The target is the dihydrolipoyllysine-residue acetyltransferase component of a bacterial pyruvate dehydrogenase complex.

Target sequence: MTKEITLPRLGETMEEGKISKWIIKEGDSFARGQIIAEIETDKTTVELPALEDGTLKKIVAPEGQDTKVGEVIALVE

Starting nanobody, numbered sequentially along the chain: QVQLVESGGGLVQAGGSLRLSCAASGSISKFITMGWYRQAPGKERELVAAITSSGKTYYADSVKGRFTISRDNAKNTVYLQMNSLKPEDTAVYYCNFVELKNEAEPYPFKLYWGKGTPVTVSS

Here is the predicted structure of the unmutated complex.
Amino acid sequence: MTKEITLPRLGETMEEGKISKWIIKEGDSFARGQIIAEIETDKTTVELPALEDGTLKKIVAPEGQDTKVGEVIALVE
Amino acid sequence: QVQLVESGGGLVQAGGSLRLSCAASGSISKFITMGWYRQAPGKERELVAAITSSGKTYYADSVKGRFTISRDNAKNTVYLQMNSLKPEDTAVYYCNFVELKNEAEPYPFKLYWGKGTPVTVSS
């Protein structure tokens, strides 16, 4: 079943961020806790670990796109 | 309080081998994922390999078949056996440990990074 990854709140005041780098590419498998992307926030760049094991099906938020907390950034299985 | 100590880097000729180690010191913790990342001068940091607490492994395409990641849970240590080294493997290698901090939090991870160990592969 296809699931969604959304941009989580990675800092207490974070409302937006952007994917500065996708560490994985479409078709890659990944583990819970594995770093899958780097997120640029208003203060710093932080790593995004995966919440669950999965396989990246589609990047929804490409690198450099401003994205709000809670918006879908990737489709996974 | 948790500190990661990398070792095993250095200068090696193409075709050679190195074994990297990274151990967590300080408070005892359980880490759900350990991994190695690398960054060459002027390039972005990239995944090299990752390993879960159950031993499942993941590798970048550029290192498959040449590098092997392993872990020793009792020692909180991750290893990277690097064989058939190429000049393009030249980088600073960083270990990364991921702790499951608090299941009640919506984002329950804490990440730890080593300071990096340089690897230079001469042609």

All structures and binding changes here are a computer model's predictions, not measurements.

The variant I32V/T33G is expected to reduce affinity relative to the starting design. Originally, these CDR1 residues hold a target loop: I32 leans on target R32, while T33 hydrogen-bonds to that arginine's backbone and touches target G33. Both side chains shrink, and glycine has no hydroxyl to offer, but the variant cannot be placed reliably enough to confirm an explanation. The starting design remains the incumbent.

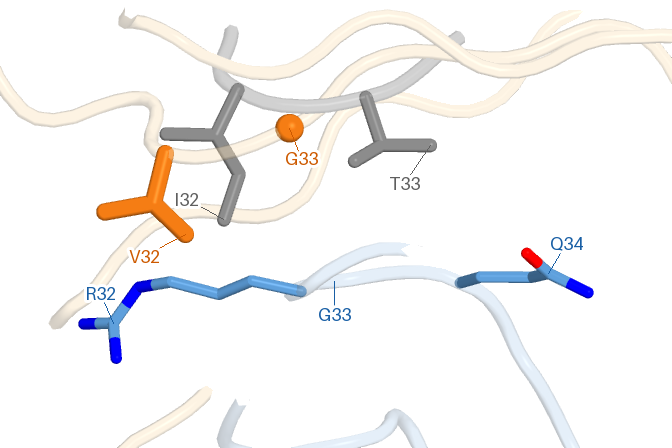
I32V/T33G near target R32, G33 and Q34, with old side chains gray, new ones orange and target residues blue. Only one of the repeated predictions is pictured each time, with dashes for its possible hydrogen bonds; the description keeps to bonds found in a majority of the models.

With Y58N, predicted binding is much stronger. In CDR2, the tyrosine lies across target S29, F30 and A31. Asparagine keeps the F30 contact and hydrogen-bonds to the S29 backbone and to Q34, so a compact amide seems to suit these polar groups. Elsewhere, binder K56 gains a salt bridge to target D53, and binder Y107 moves its backbone hydrogen bond from target P49 to E47. This variant becomes the incumbent.

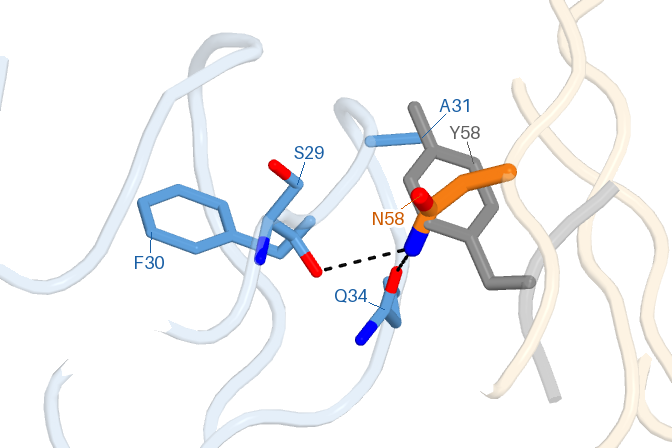
Y58N with target S29, F30, A31 and Q34.

S54R/L111Y weakens predicted binding. In CDR2, S54 has no stable partner, whereas arginine pairs with target D53 at the price of approaching the like-charged target R32. In CDR3, L111 nestles among target I35, E47 and P49, while tyrosine contacts V46 and E47 and bonds to the E47 backbone. The pose shifts, and either mutation could be responsible.

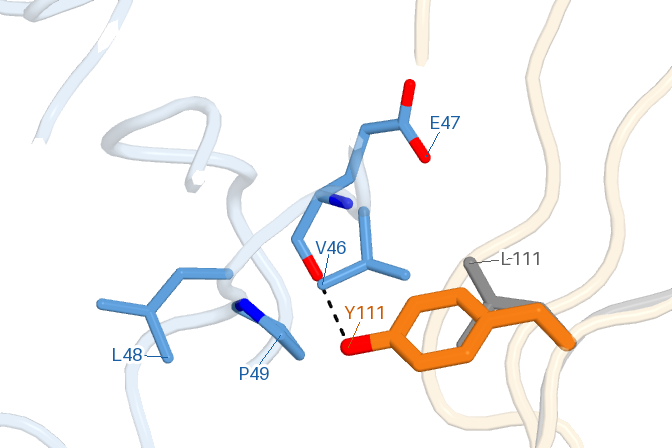
L111Y with target V46, E47, L48 and P49, the old binder overlaid on the new pose.

L111Y alone is also expected to reduce affinity. Tyrosine again trades target I35 and P49 for V46 and the backbone bond. As the binder shifts, its Y37 loses contact with target I35 and its N58 loses the bond to target S29. One new hydrogen bond apparently does not repay the disturbance caused by a larger ring.

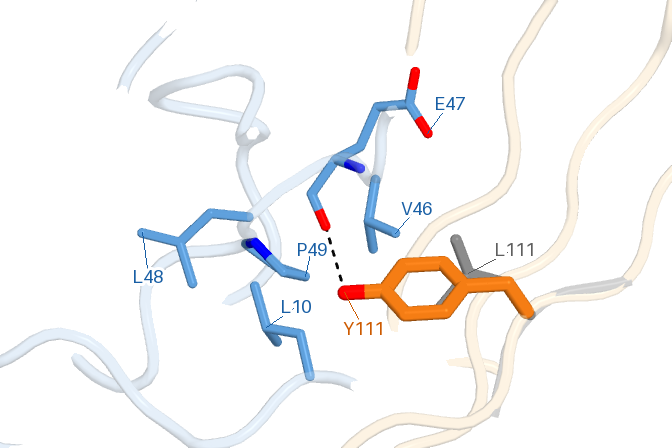
L111Y with target L10 and V46 to P49, the old binder overlaid on the new pose.

Predicted binding is much weaker with Y107W. This CDR3 tyrosine rests against target L10, V46 and P49 and hydrogen-bonds to the E47 backbone. Tryptophan finds nonpolar company in target P8, L10, L48 and P49, but gives up V46 and the bond. The site probably rewards a ring with a well-placed hydroxyl more than extra bulk.

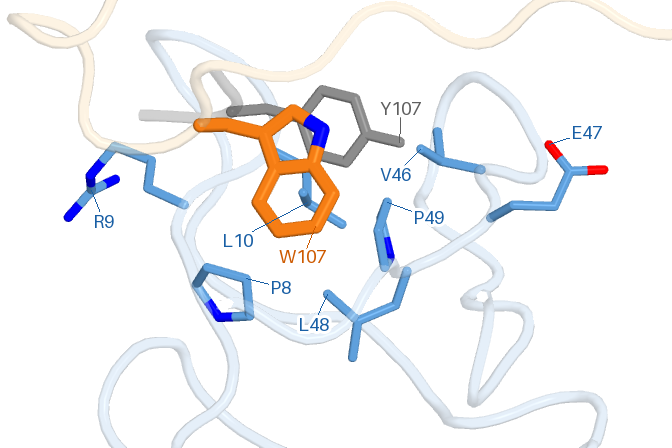
Y107W with target P8 to L10 and V46 to P49.

N58F/N96I is expected to enhance affinity. Position 58 abandons its hydrogen bonds to target S29 and Q34, and phenylalanine settles against the hydrophobic target I23. At the base of CDR3, N96 only grazes target I35, whereas isoleucine presses against target E47, plausibly along its nonpolar stem. The pose shifts: binder T33 now bonds to the backbone of target G33, and binder Y37 to target E38. This comparison cannot divide the credit, and both mutations enter the new incumbent.

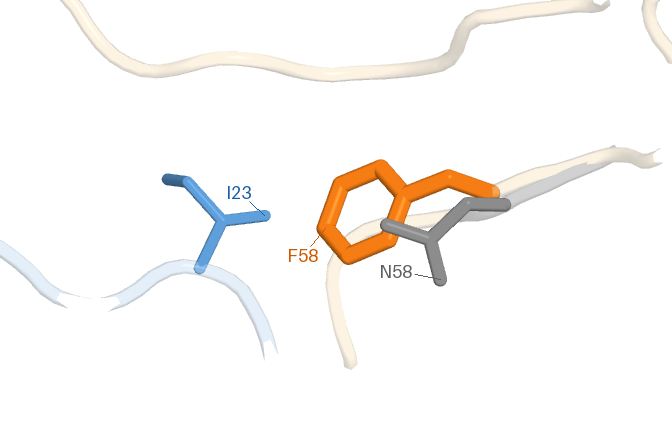
N58F with target I23, the old binder overlaid on the new pose.

For V98I/P106V, both in CDR3, predicted binding is weaker. Isoleucine keeps the contact V98 makes with target P49 and adds target I35. Valine at 106 loses the proline's faint contacts with target P8 and L51, and binder E103 loses its salt bridge to target R32. Removing proline may loosen the loop, though neither mutation is isolated.

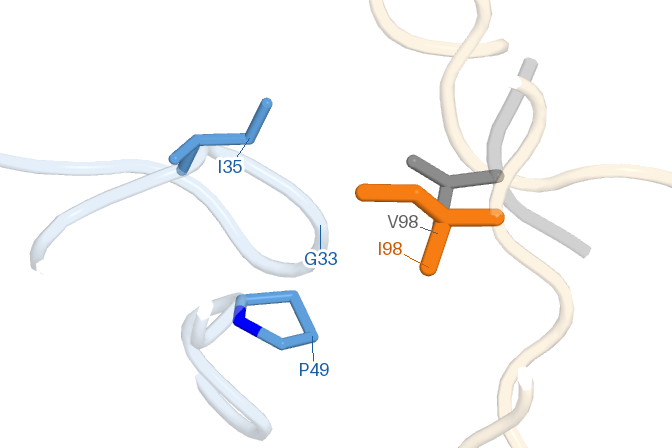
V98I with target G33, I35 and P49.

I96L is expected to reduce affinity sharply. Leucine leaves target E47 and merely brushes Q34 and I35, with the binder in a different pose. The side chains are isomers, so hydrophobicity is not enough. Isoleucine's branch near the backbone probably matters to the fit.

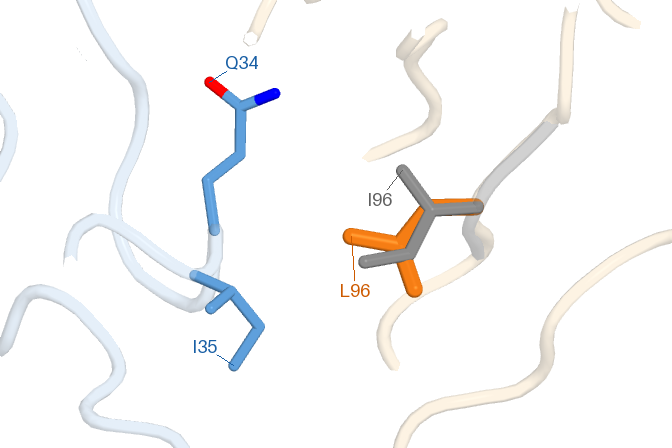
I96L with target Q34 and I35, the old binder overlaid on the new pose.

On the current incumbent, L111Y makes predicted binding much weaker. Leucine here touches target E47, and tyrosine adds V46, P49 and a bond to the E47 backbone. Meanwhile, binder Y107 loses target V46 and binder P108 loses target L51. The new ring seems to compete with its own CDR3 neighbours.

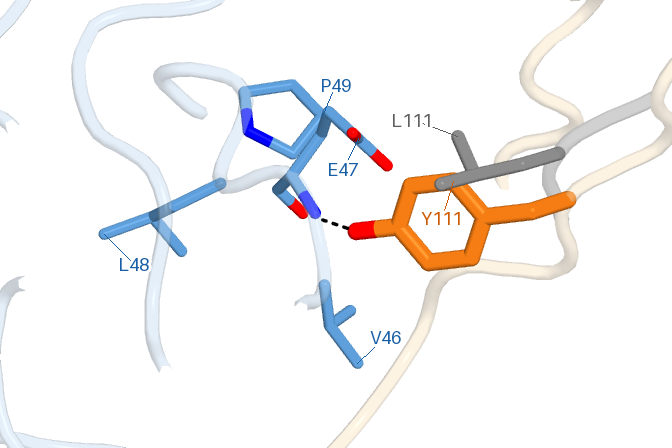
L111Y with target V46, E47, L48 and P49.

A large drop in predicted affinity follows F58H/L111Y. Histidine, though more polar than phenylalanine, stays against target I23. Y111 again reaches target V46 and the E47 backbone, and binder Y107 loses exactly those interactions. Since L111Y is very costly alone, this says little about histidine.

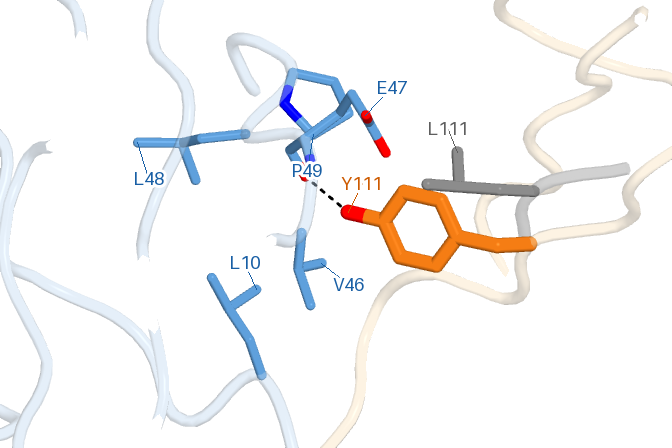
L111Y with target L10 and V46 to P49.

With I96N/L100F, predicted binding is far weaker. In CDR3, position 100 only skims target R32 as either leucine or phenylalanine. Asparagine at 96 gives up target E47 for a marginal contact with I35. The pose shifts, and the hydrogen bonds from binder T33 and Y37 return to the backbones of target R32 and I35.

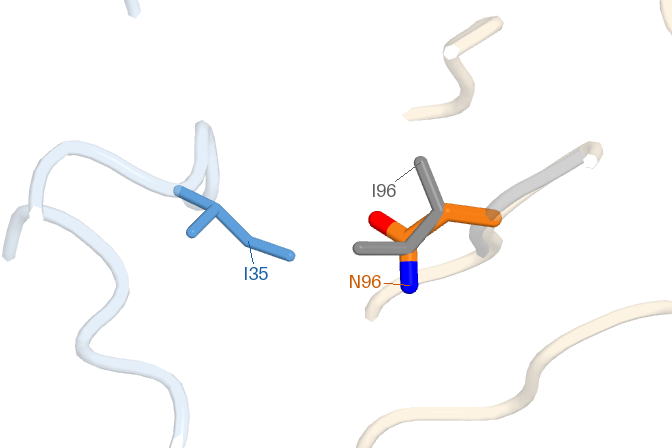
I96N with target I35, the old binder overlaid on the new pose.

I96N by itself is likewise expected to reduce affinity greatly. The contact with target E47 disappears and the same hydrogen bonds revert, so L100F is not needed for the loss. Because F58 is still present, this variant isolates the value of I96 in the incumbent. It appears to set how the whole binder sits.

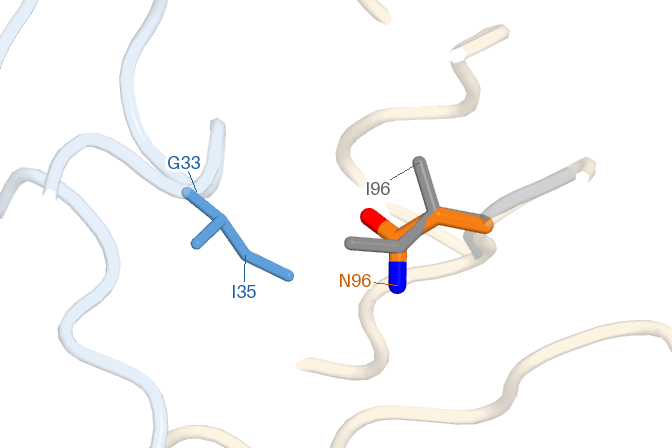
I96N with target G33 and I35, the old binder overlaid on the new pose.

S54I/P108W gives much weaker predicted binding. In the incumbent, S54 hardly reaches target A31, and the CDR3 residue P108 rests on target L51. Replacing a rigid proline with bulky tryptophan could distort the loop, but the variant has no dependable pose, so the cause stays open.

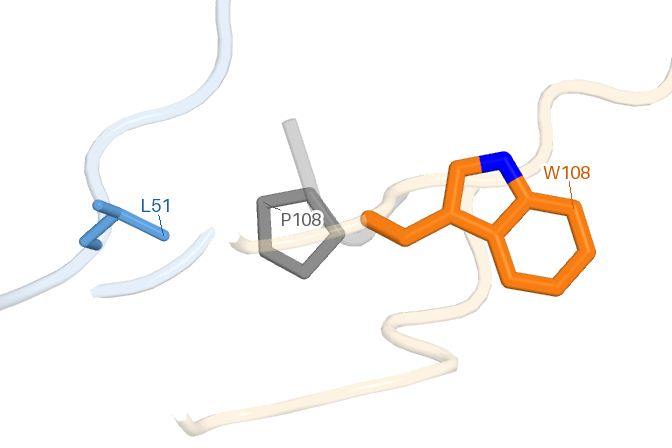
P108W with target L51, the variant overlaid on the incumbent's pose.

T33N is expected to lower affinity. Asparagine preserves threonine's bond to the backbone of target G33 and adds contact with that glycine. The losses lie elsewhere: binder Y37 no longer bonds to target E47, binder L47 leaves target I35, and binder Y107 leaves target V46. The local contacts alone do not explain the result.

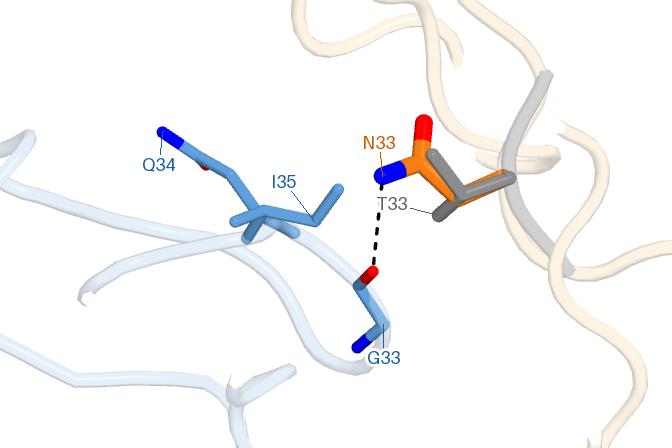
T33N with target G33, Q34 and I35.

Predicted binding falls steeply with T52D/Y107T. In CDR2, T52 touches target Q34, while aspartate finds no lasting partner. Y107 spans target P8, L10, V46, L48 and P49 and bonds to the E47 backbone. Threonine keeps only L10 and bonds instead to the R9 backbone, in a different pose. Losing the ring is a likely cause, though T52D may contribute.

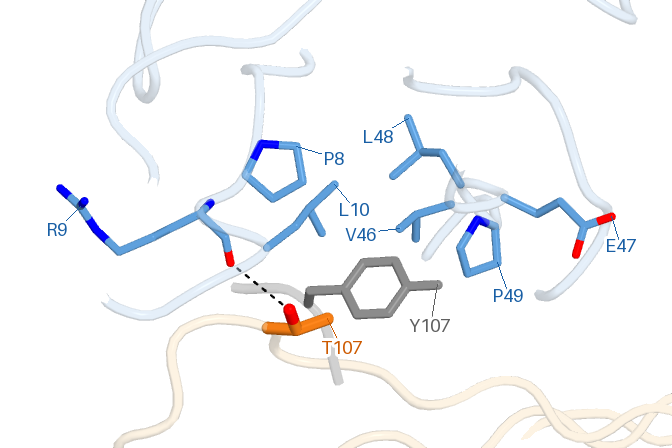
Y107T with target P8 to L10 and V46 to P49.

T33Q/S54L is expected to reduce affinity substantially. Glutamine lies against target G33 and Q34 without threonine's backbone bond, and leucine loses serine's slight contact with target A31. Binder F58 gains contacts, but binder Y37 loses its bonds to target E38 and E47. A longer side chain at 33 may unsettle the interface, although the two effects cannot be separated.

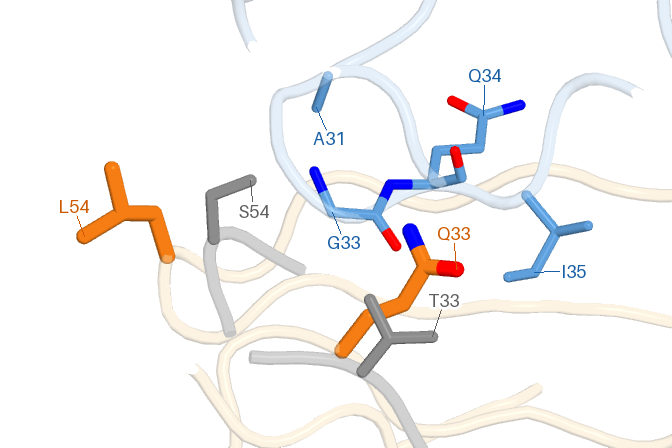
T33Q/S54L with target A31, G33, Q34 and I35.

Under I32Y, predicted binding is much weaker. Isoleucine touches both target R32 and G33, and tyrosine only R32. Binder E103 loses its salt bridge to that arginine, and binder Y107 loses target V46 and its bond to the E47 backbone. The ring appears to fit this loop poorly, with effects reaching into CDR3.

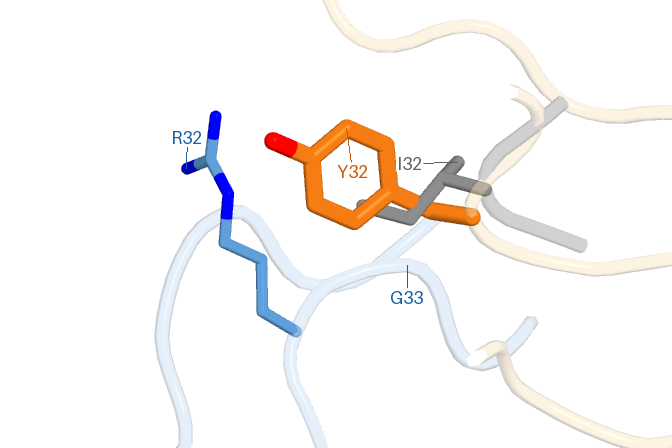
I32Y with target R32 and G33.

I32D/P106F is expected to reduce affinity. Aspartate replaces isoleucine's nonpolar contacts with a salt bridge to target R32, but binder E103 loses its own, so the pairing may simply change hands. Phenylalanine at 106 only grazes target R9, in place of proline's light contacts with P8 and L51. Neither mutation can be blamed alone.

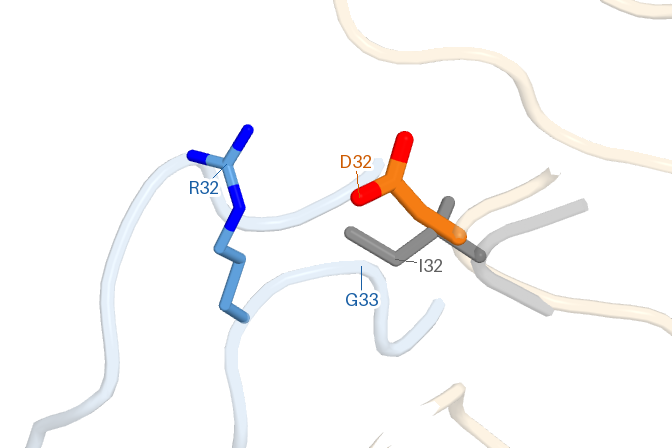
I32D with target R32 and G33.

The best design is therefore the N58F/N96I variant, which differs from the start by Y58F/N96I. Its predicted binding is much stronger than the starting design's, and its modelled interface is moderately confident.

Final sequence: QVQLVESGGGLVQAGGSLRLSCAASGSISKFITMGWYRQAPGKERELVAAITSSGKTFYADSVKGRFTISRDNAKNTVYLQMNSLKPEDTAVYYCIFVELKNEAEPYPFKLYWGKGTPVTVSS

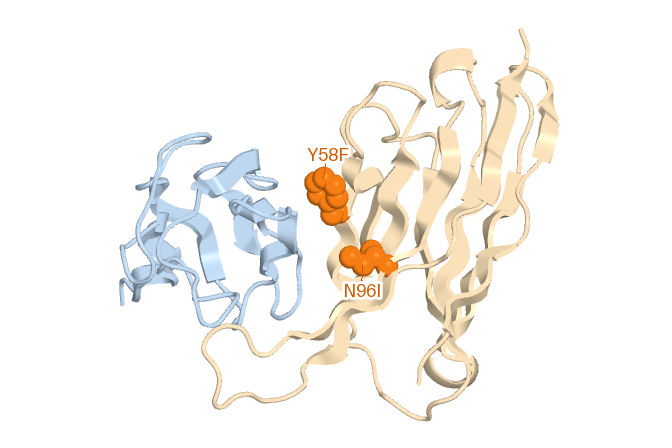
The final complex, with the target pale blue, the binder pale orange and side chains that differ from the start as orange spheres.

The predictions favor a binder that gathers around target E47 and its nonpolar neighbours. The clearest preferences are isoleucine at 96, against E47, and tyrosine at 107, covering the patch from target P8 and L10 to P49 while bonding to the E47 backbone. Leucine suits 111, where it leaves room for Y107. The binder's framework residues Y37, R45 and W113 add a hydrogen bond, a salt bridge and packing at target E47, and binder V98, P108 and F109 cover target P49 and L51, though none of these is varied alone.

At the target's R32 and G33 loop, the predictions favor isoleucine at binder position 32 and threonine at 33, with binder E103 supplying the countercharge. Position 58 depends on context: asparagine improves on tyrosine in the starting design, while phenylalanine meets target I23 when paired with I96.

The mutations to avoid are tyrosine at 32 or 111, tryptophan at 107, leucine or asparagine at 96, and asparagine at 33. Replacing P106 or P108 also looks unpromising, though the evidence comes only from paired mutations. On this target, a new contact often comes at the expense of one the binder already makes.